Student: How does a binder grip a site that mixes an exposed strand edge, whose backbone needs hydrogen bonds, with greasy aromatic patches and scattered charges? The target is beta-hydroxyacyl-ACP dehydratase from Chromobacteriaceae.

Target sequence: MAARQFSGEELAALLPHAGDAFFLSDAEVDGWKASGGASWRADHPHLRGHFPGEPIVPGVYLLEAAAQLAGVAIRCGAEDWTPETLGVLAGVRKSYFHRFVRPDERVDYALEVKPTPGSAMYAVSGLGEVGGDKVLTVELTIAGVRR

Starting minibinder: GKRTLKLLGVKAKIEQKGNIAHVEAEFDFEDEDDGKKLKFKVDMDDYDKEDNPELLAKSAAYDVKLFIFFLLNFFFFS

The two are predicted to dock like this:
Amino acid sequence: MAARQFSGEELAALLPHAGDAFFLSDAEVDGWKASGGASWRADHPHLRGHFPGEPIVPGVYLLEAAAQLAGVAIRCGAEDWTPETLGVLAGVRKSYFHRFVRPDERVDYALEVKPTPGSAMYAVSGLGEVGGDKVLTVELTIAGVRR
Amino acid sequence: GKRTLKLLGVKAKIEQKGNIAHVEAEFDFEDEDDGKKLKFKVDMDDYDKEDNPELLAKSAAYDVKLFIFFLLNFFFFS
């Protein structure tokens, strides 16, 4: 089964995020495994205040990019999701930020999604790396919610 | 349509020991569309490899506040 590749334009069509809230530049999905990249320019609106003279990417943004990538995989793989189903970040567990990420650094994510039998819950685990250096170890939970 | 969440409560603990800031937080929400209660839990560690404990403390505190902003105002993917 061939991996599915997504450009930024295709990702914008799959996800409800707009503008500065969408962090992924690309994604590849192969079953329940996903890889992709995200980066934040120095002039990103939220980086201007975080922190003056010492810009770093907020940890929540690193987690949100992982959640966005997992969402692509779930949208591709979940057969019981309807157009009315929303994916929400339901929690962050046992996650580690190994160093600060700076503007213009590309974080390369590698994630695996594990559906929870009998529920609308998805366990997500994986890594984010900059230039081969680990910057994030992530465990998060995504829930499917019907409108 | 976007989901609208009402924040019911926040319990947060940030504990810094040397170059590690441990964050535990629990956010309770109500979904205003159907009245269901939602709980968002966070358990994470920040490491300061750059030997800047003041920046580490600010970053950890900012992330707790940013979760509140995102969860109240940010529509997660579908």

Tutor: The binder lays its third strand along target residues V92 to F97, with its helix and C-terminal tail covering the neighbouring surface. All structures and outcomes here are computed predictions, not measurements. Each design is compared with the incumbent, the best so far.

Student: Does the binder substitution D43->S give the target a stronger partner?

Tutor: No, an equivalent one is predicted. Either residue pairs with target V92 and S95 through backbone hydrogen bonds.

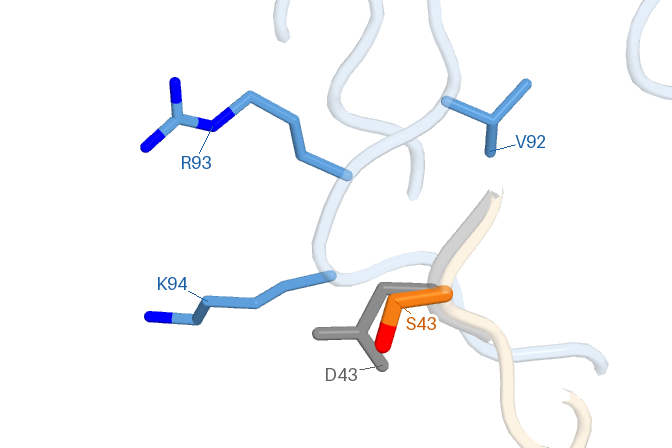
D43->S near target V92, R93 and K94, with the old side chain gray, the new one orange and target residues blue. Throughout, dashed lines are the polar contacts of just the one model drawn; the text goes by what most predictions agree on, which may be fewer bonds.

Student: Does D43->A + Y47->L sacrifice binding strength?

Tutor: No, predicted strength is preserved. A43 loses the backbone bond to target S95, and L47 stops packing against target Y96 and F97, but backbone pairing with V92 and F97 survives.

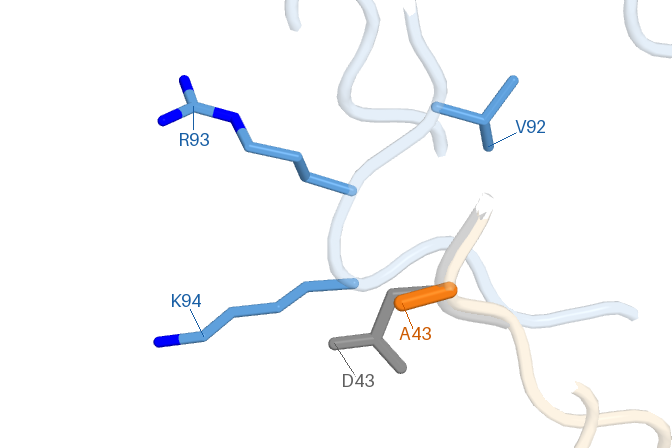
D43->A beside target V92, R93 and K94.

Student: Does K58->L bind more tightly or more loosely?

Tutor: Far more loosely, by prediction. Binder K58 rests against target F51, whereas the leucine design has no reliable placement, so its contacts cannot be read.

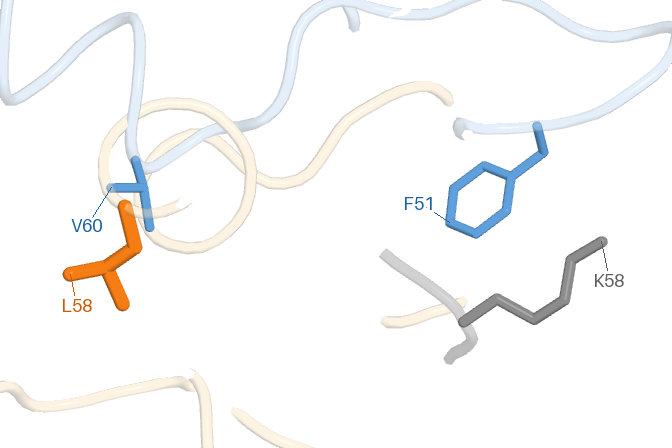
K58->L laid onto the earlier pose, near target F51 and V60.

Student: How does S78->T alter recognition of the target?

Tutor: Modelled recognition is essentially unchanged. Threonine keeps the tail against target L86 and adds a bond from its backbone to target R75, without evident benefit.

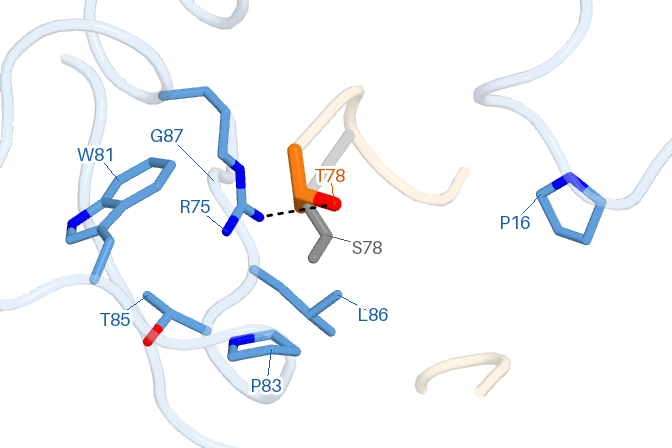
S78->T among target P16, R75, L86 and G87.

Student: Is the binder worse after F76->W?

Tutor: No, it is predicted to bind better and becomes the incumbent. This tail residue trades target V88 for H17 and L86, which the larger ring may reach more easily.

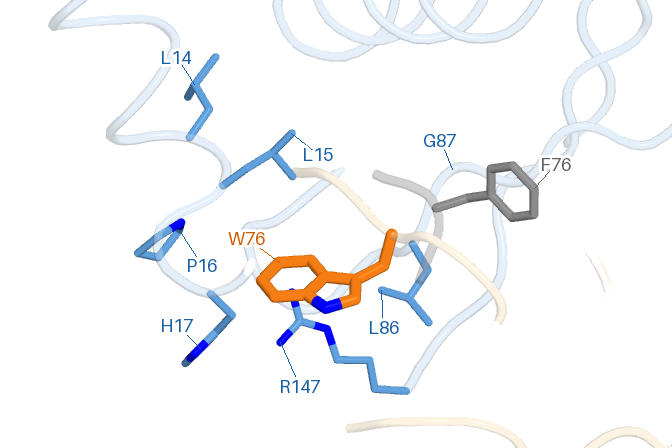
F76->W near target P16, H17 and L86.

Student: What does Y47->E + W76->F do to binding?

Tutor: Improvement, as modelled. F76 returns to target V88, while E47 keeps tyrosine's contacts and adds a hydrogen bond to target Y96. Both substitutions carry forward. This incumbent differs from the start only by E47, suggesting that a carboxylate suits the hydroxyl of target Y96.

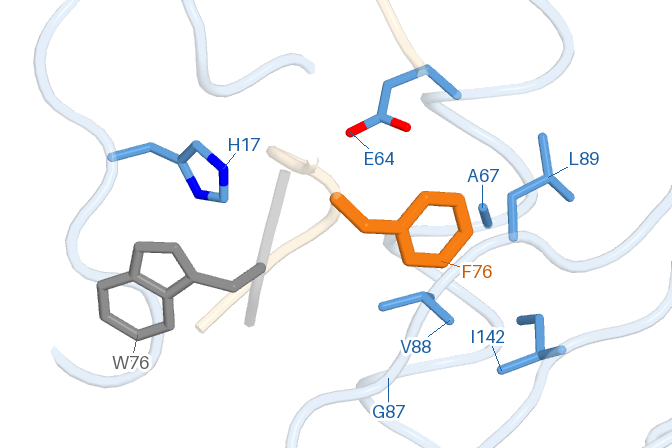
W76->F near target H17, V88 and L89.

Student: Does K58->W make a stronger partner?

Tutor: No, a weaker one is predicted. Tryptophan still lies against target F51, as lysine does, so the contacts leave the decline unexplained.

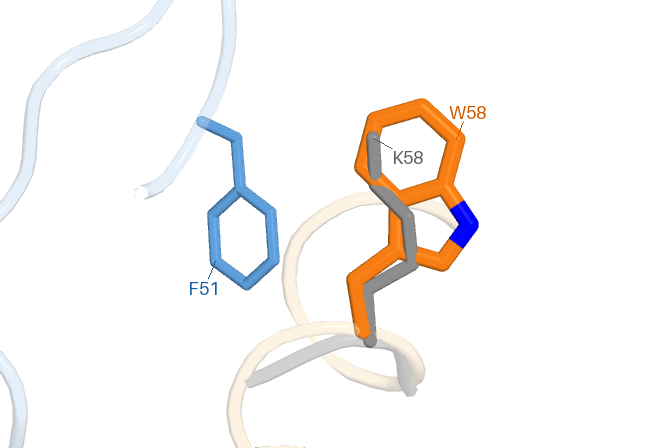
K58->W beside target F51.

Student: Does S59->L cost binding strength?

Tutor: Yes, the predicted loss is large, and no dependable pose emerges. The helix serine only grazes target F51, I56 and F100, but the gap may be too narrow for leucine.

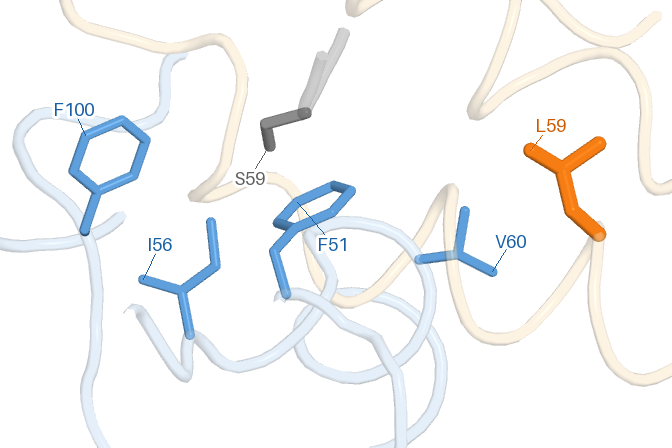
S59->L laid onto the earlier pose, among target F51, I56, V60 and F100.

Student: Is binding tighter or looser with N52->H?

Tutor: Looser, in the prediction. The loop asparagine brushes target E54, while histidine finds no lasting contact. The amide may suit that acidic neighbour better.

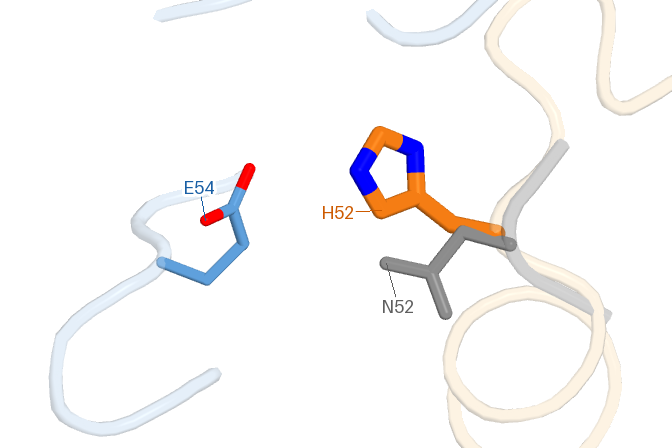
N52->H near target E54.

Student: What happens to recognition with L55->H?

Tutor: Predicted recognition worsens greatly, leaving no trustworthy pose. Binder L55 nestles among target F51, E54, I56 and F100, a largely greasy patch that probably cannot satisfy histidine's polar ring.

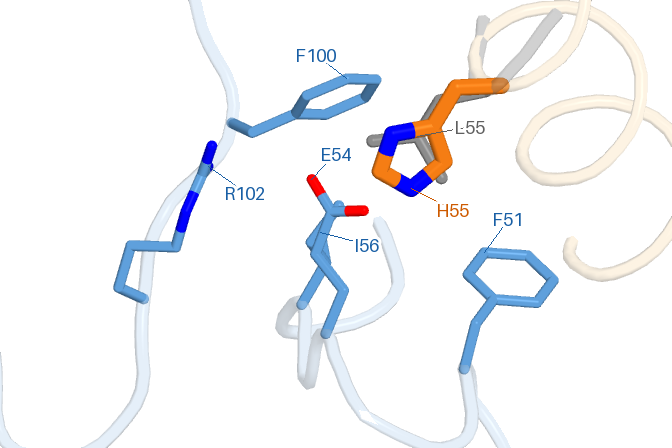
L55->H among target F51, E54, I56 and F100.

Student: Does D43->A + M44->R make a worse binder?

Tutor: Yes, far worse by prediction, with its placement uncertain. In the incumbent, D43 touches target K94, and M44 lies against target S95 and F97. Burying arginine's charge there could be costly, and A43 is tolerated in an earlier design, but neither substitution is isolated.

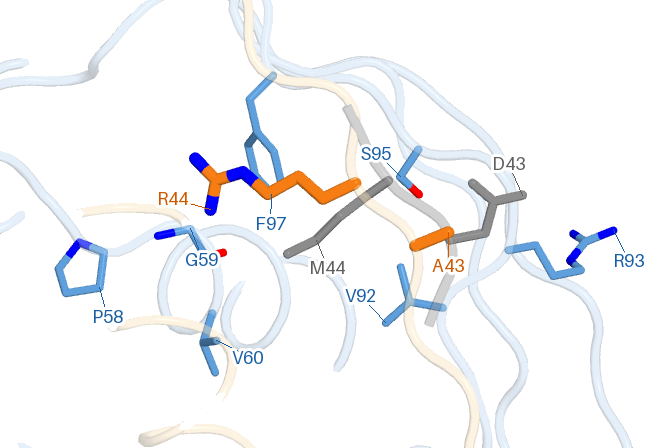
D43->A + M44->R laid onto the earlier pose, near target V92, S95 and F97.

Student: What does D43->S do to binding in this incumbent?

Tutor: Decline, as computed. Serine keeps the backbone bonds but loses aspartate's packing against target K94. The starting design lacks that contact, which may be why the same substitution is neutral there.

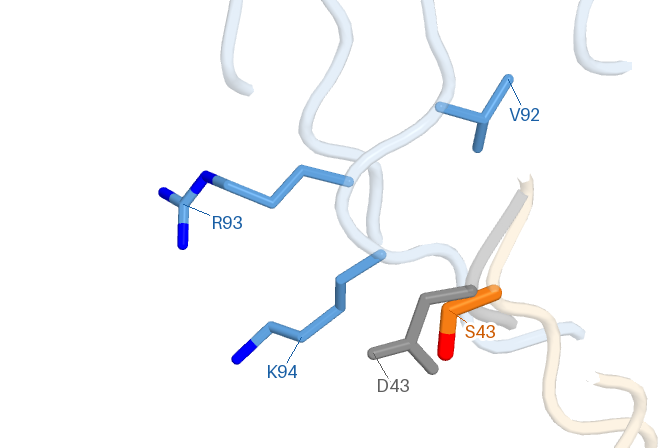
D43->S beside target V92, R93 and K94.

Student: Does L56->I give the target a stronger partner?

Tutor: No, a much weaker one is expected. Both isomers touch target F100, and nearby contacts merely shuffle, which hardly explains so large a drop. Isoleucine's branching next to the backbone may fit this helix poorly.

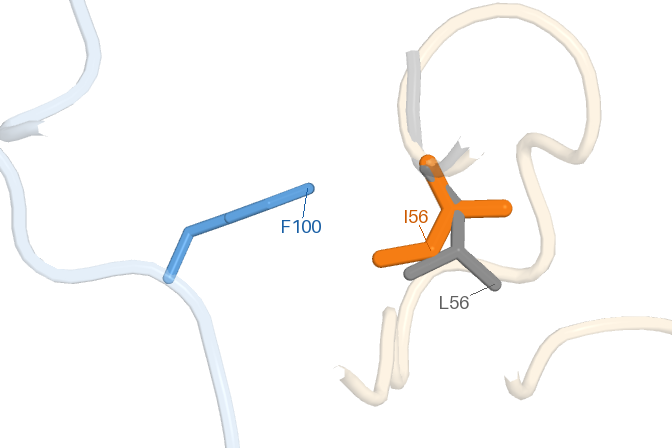
L56->I beside target F100.

Student: Does F40->S sacrifice strength?

Tutor: Yes, a great deal of predicted strength. The binder strand's ring covers target L89, A90 and G91, while serine scarcely reaches the first two. A surface with such small residues probably needs a broad side chain.

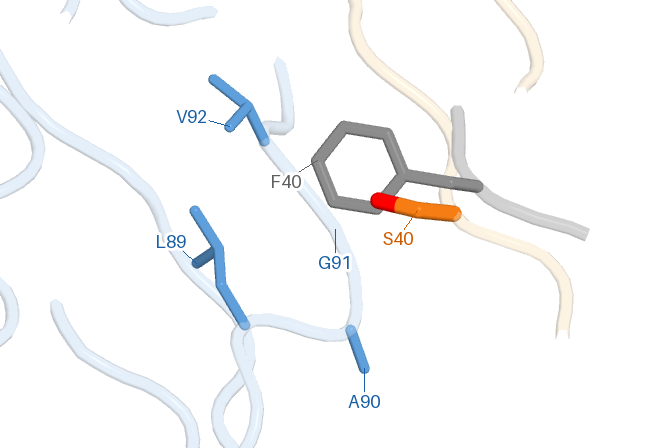
F40->S beside target L89, A90, G91 and V92.

Student: Does L56->T hold more tightly or more loosely?

Tutor: More loosely, as modelled. Threonine only skims target F100, where leucine packs. It branches like isoleucine, so leucine's shape seems to matter as well as its greasiness.

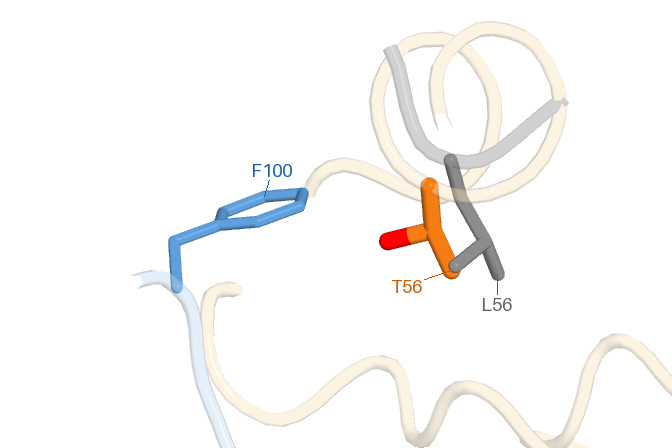
L56->T beside target F100.

Student: How does V42->T affect recognition?

Tutor: Predicted recognition stays about the same. Threonine resembles valine in shape, suits a strand and keeps the contact with target V92.

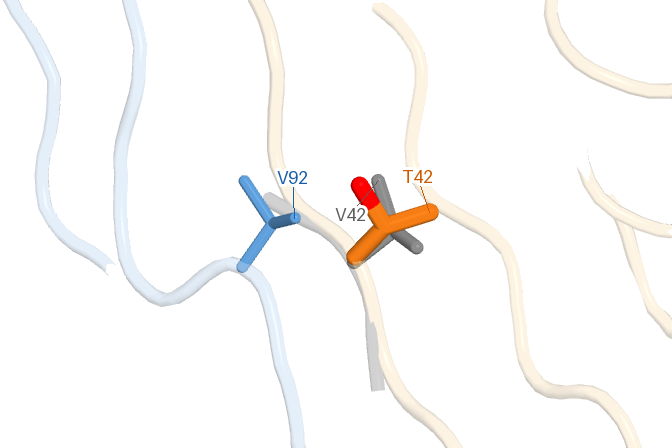
V42->T beside target V92.

Student: Is the binder worse after S78->V?

Tutor: No, it is predicted to bind better, and V78 carries forward. Serine touches target P16, whereas valine settles among target H17, A67, Q68, G71, G87 and I142, its backbone bonding to R75 and G87. Similarly shaped threonine brings no gain in the starting design, so a fully nonpolar side chain may be what lets the tail tuck in.

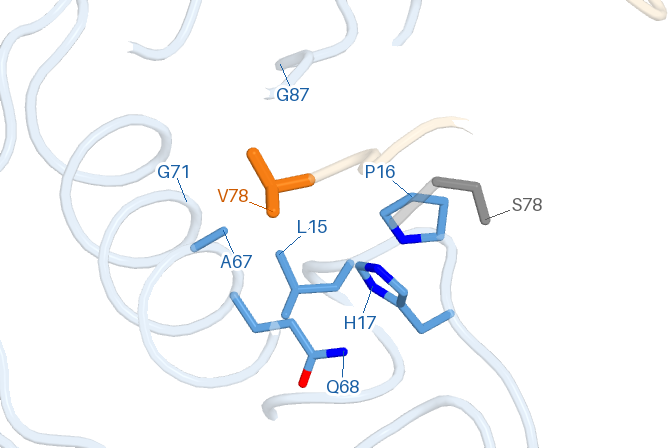
S78->V with the old binder laid onto the new pose, near target H17, A67, Q68, G71 and G87.

Student: What is the binding consequence of D46->L?

Tutor: Improvement, by prediction, giving a new incumbent. Aspartate hardly meets target F97, while leucine packs against it, plausibly a better match for an aromatic ring than a charge.

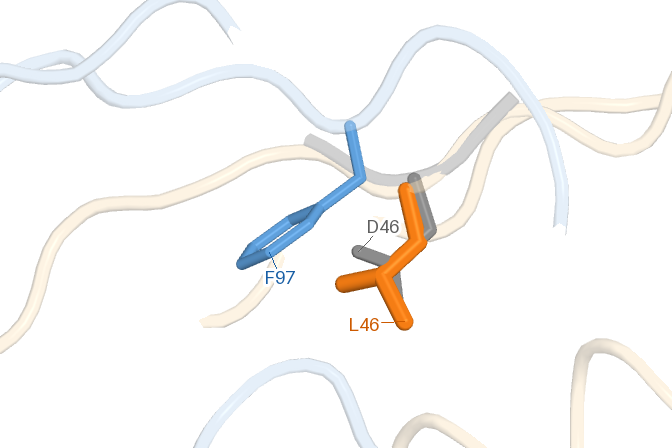
D46->L beside target F97.

Student: Does D45->N make a stronger partner?

Tutor: No, an equivalent one is predicted, so D45 stays. Both residues touch target Y96 and share backbone bonds with S95 and F97, making the charge appear dispensable.

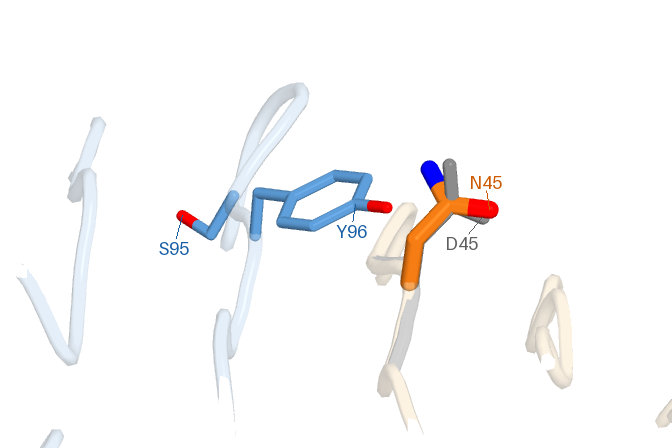
D45->N beside target S95 and Y96.

Student: Which design is best overall?

Tutor: The one carrying D46->L + Y47->E + S78->V. It is predicted to bind far better than the start, with a confidently modelled interface.

Final sequence: GKRTLKLLGVKAKIEQKGNIAHVEAEFDFEDEDDGKKLKFKVDMDLEDKEDNPELLAKSAAYDVKLFIFFLLNFFFFV

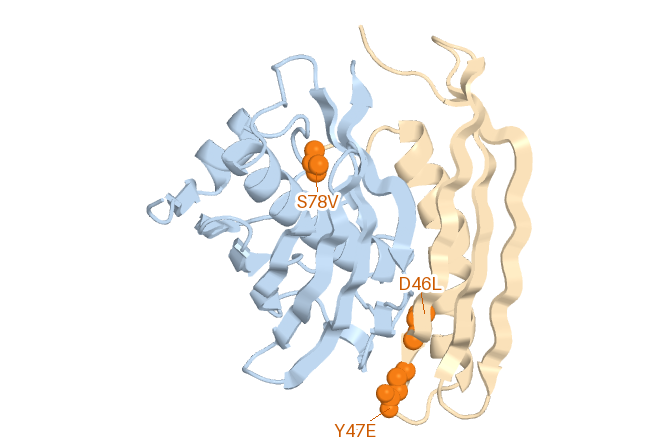
The final complex, with the target pale blue, the binder pale orange and side chains that differ from the start as orange spheres.

Student: What does this target want from a binder?

Tutor: The predictions favor a binder strand whose positions 41, 43, 45 and 47 pair with the target backbone from V92 to F97. Along it, they favor a broad ring at 40, leucine at 46 against target F97, and glutamate at 47 bonding to target Y96. Binder positions 42 and 45 accept close analogues, while D43 and M44 are safer retained.

On the binder helix, they favor L55, L56 and K58 against the target's F51 and F100 patch, with small S59 alongside and N52 in the preceding loop. Binder Y62, D63, L66, F67 and F70 cover the surface around target H50 and V60, though no substitution probes them. In the tail, the preference is for an aromatic residue at 76 and valine at 78, near target Q68 and G71.

The changes to avoid in the binder, by these predictions, are shrinking 40, placing histidine at 52 or 55, branching 56 next to the backbone, swapping K58 for a hydrophobic residue, and enlarging 59. Added greasiness appears to help only where its shape fits.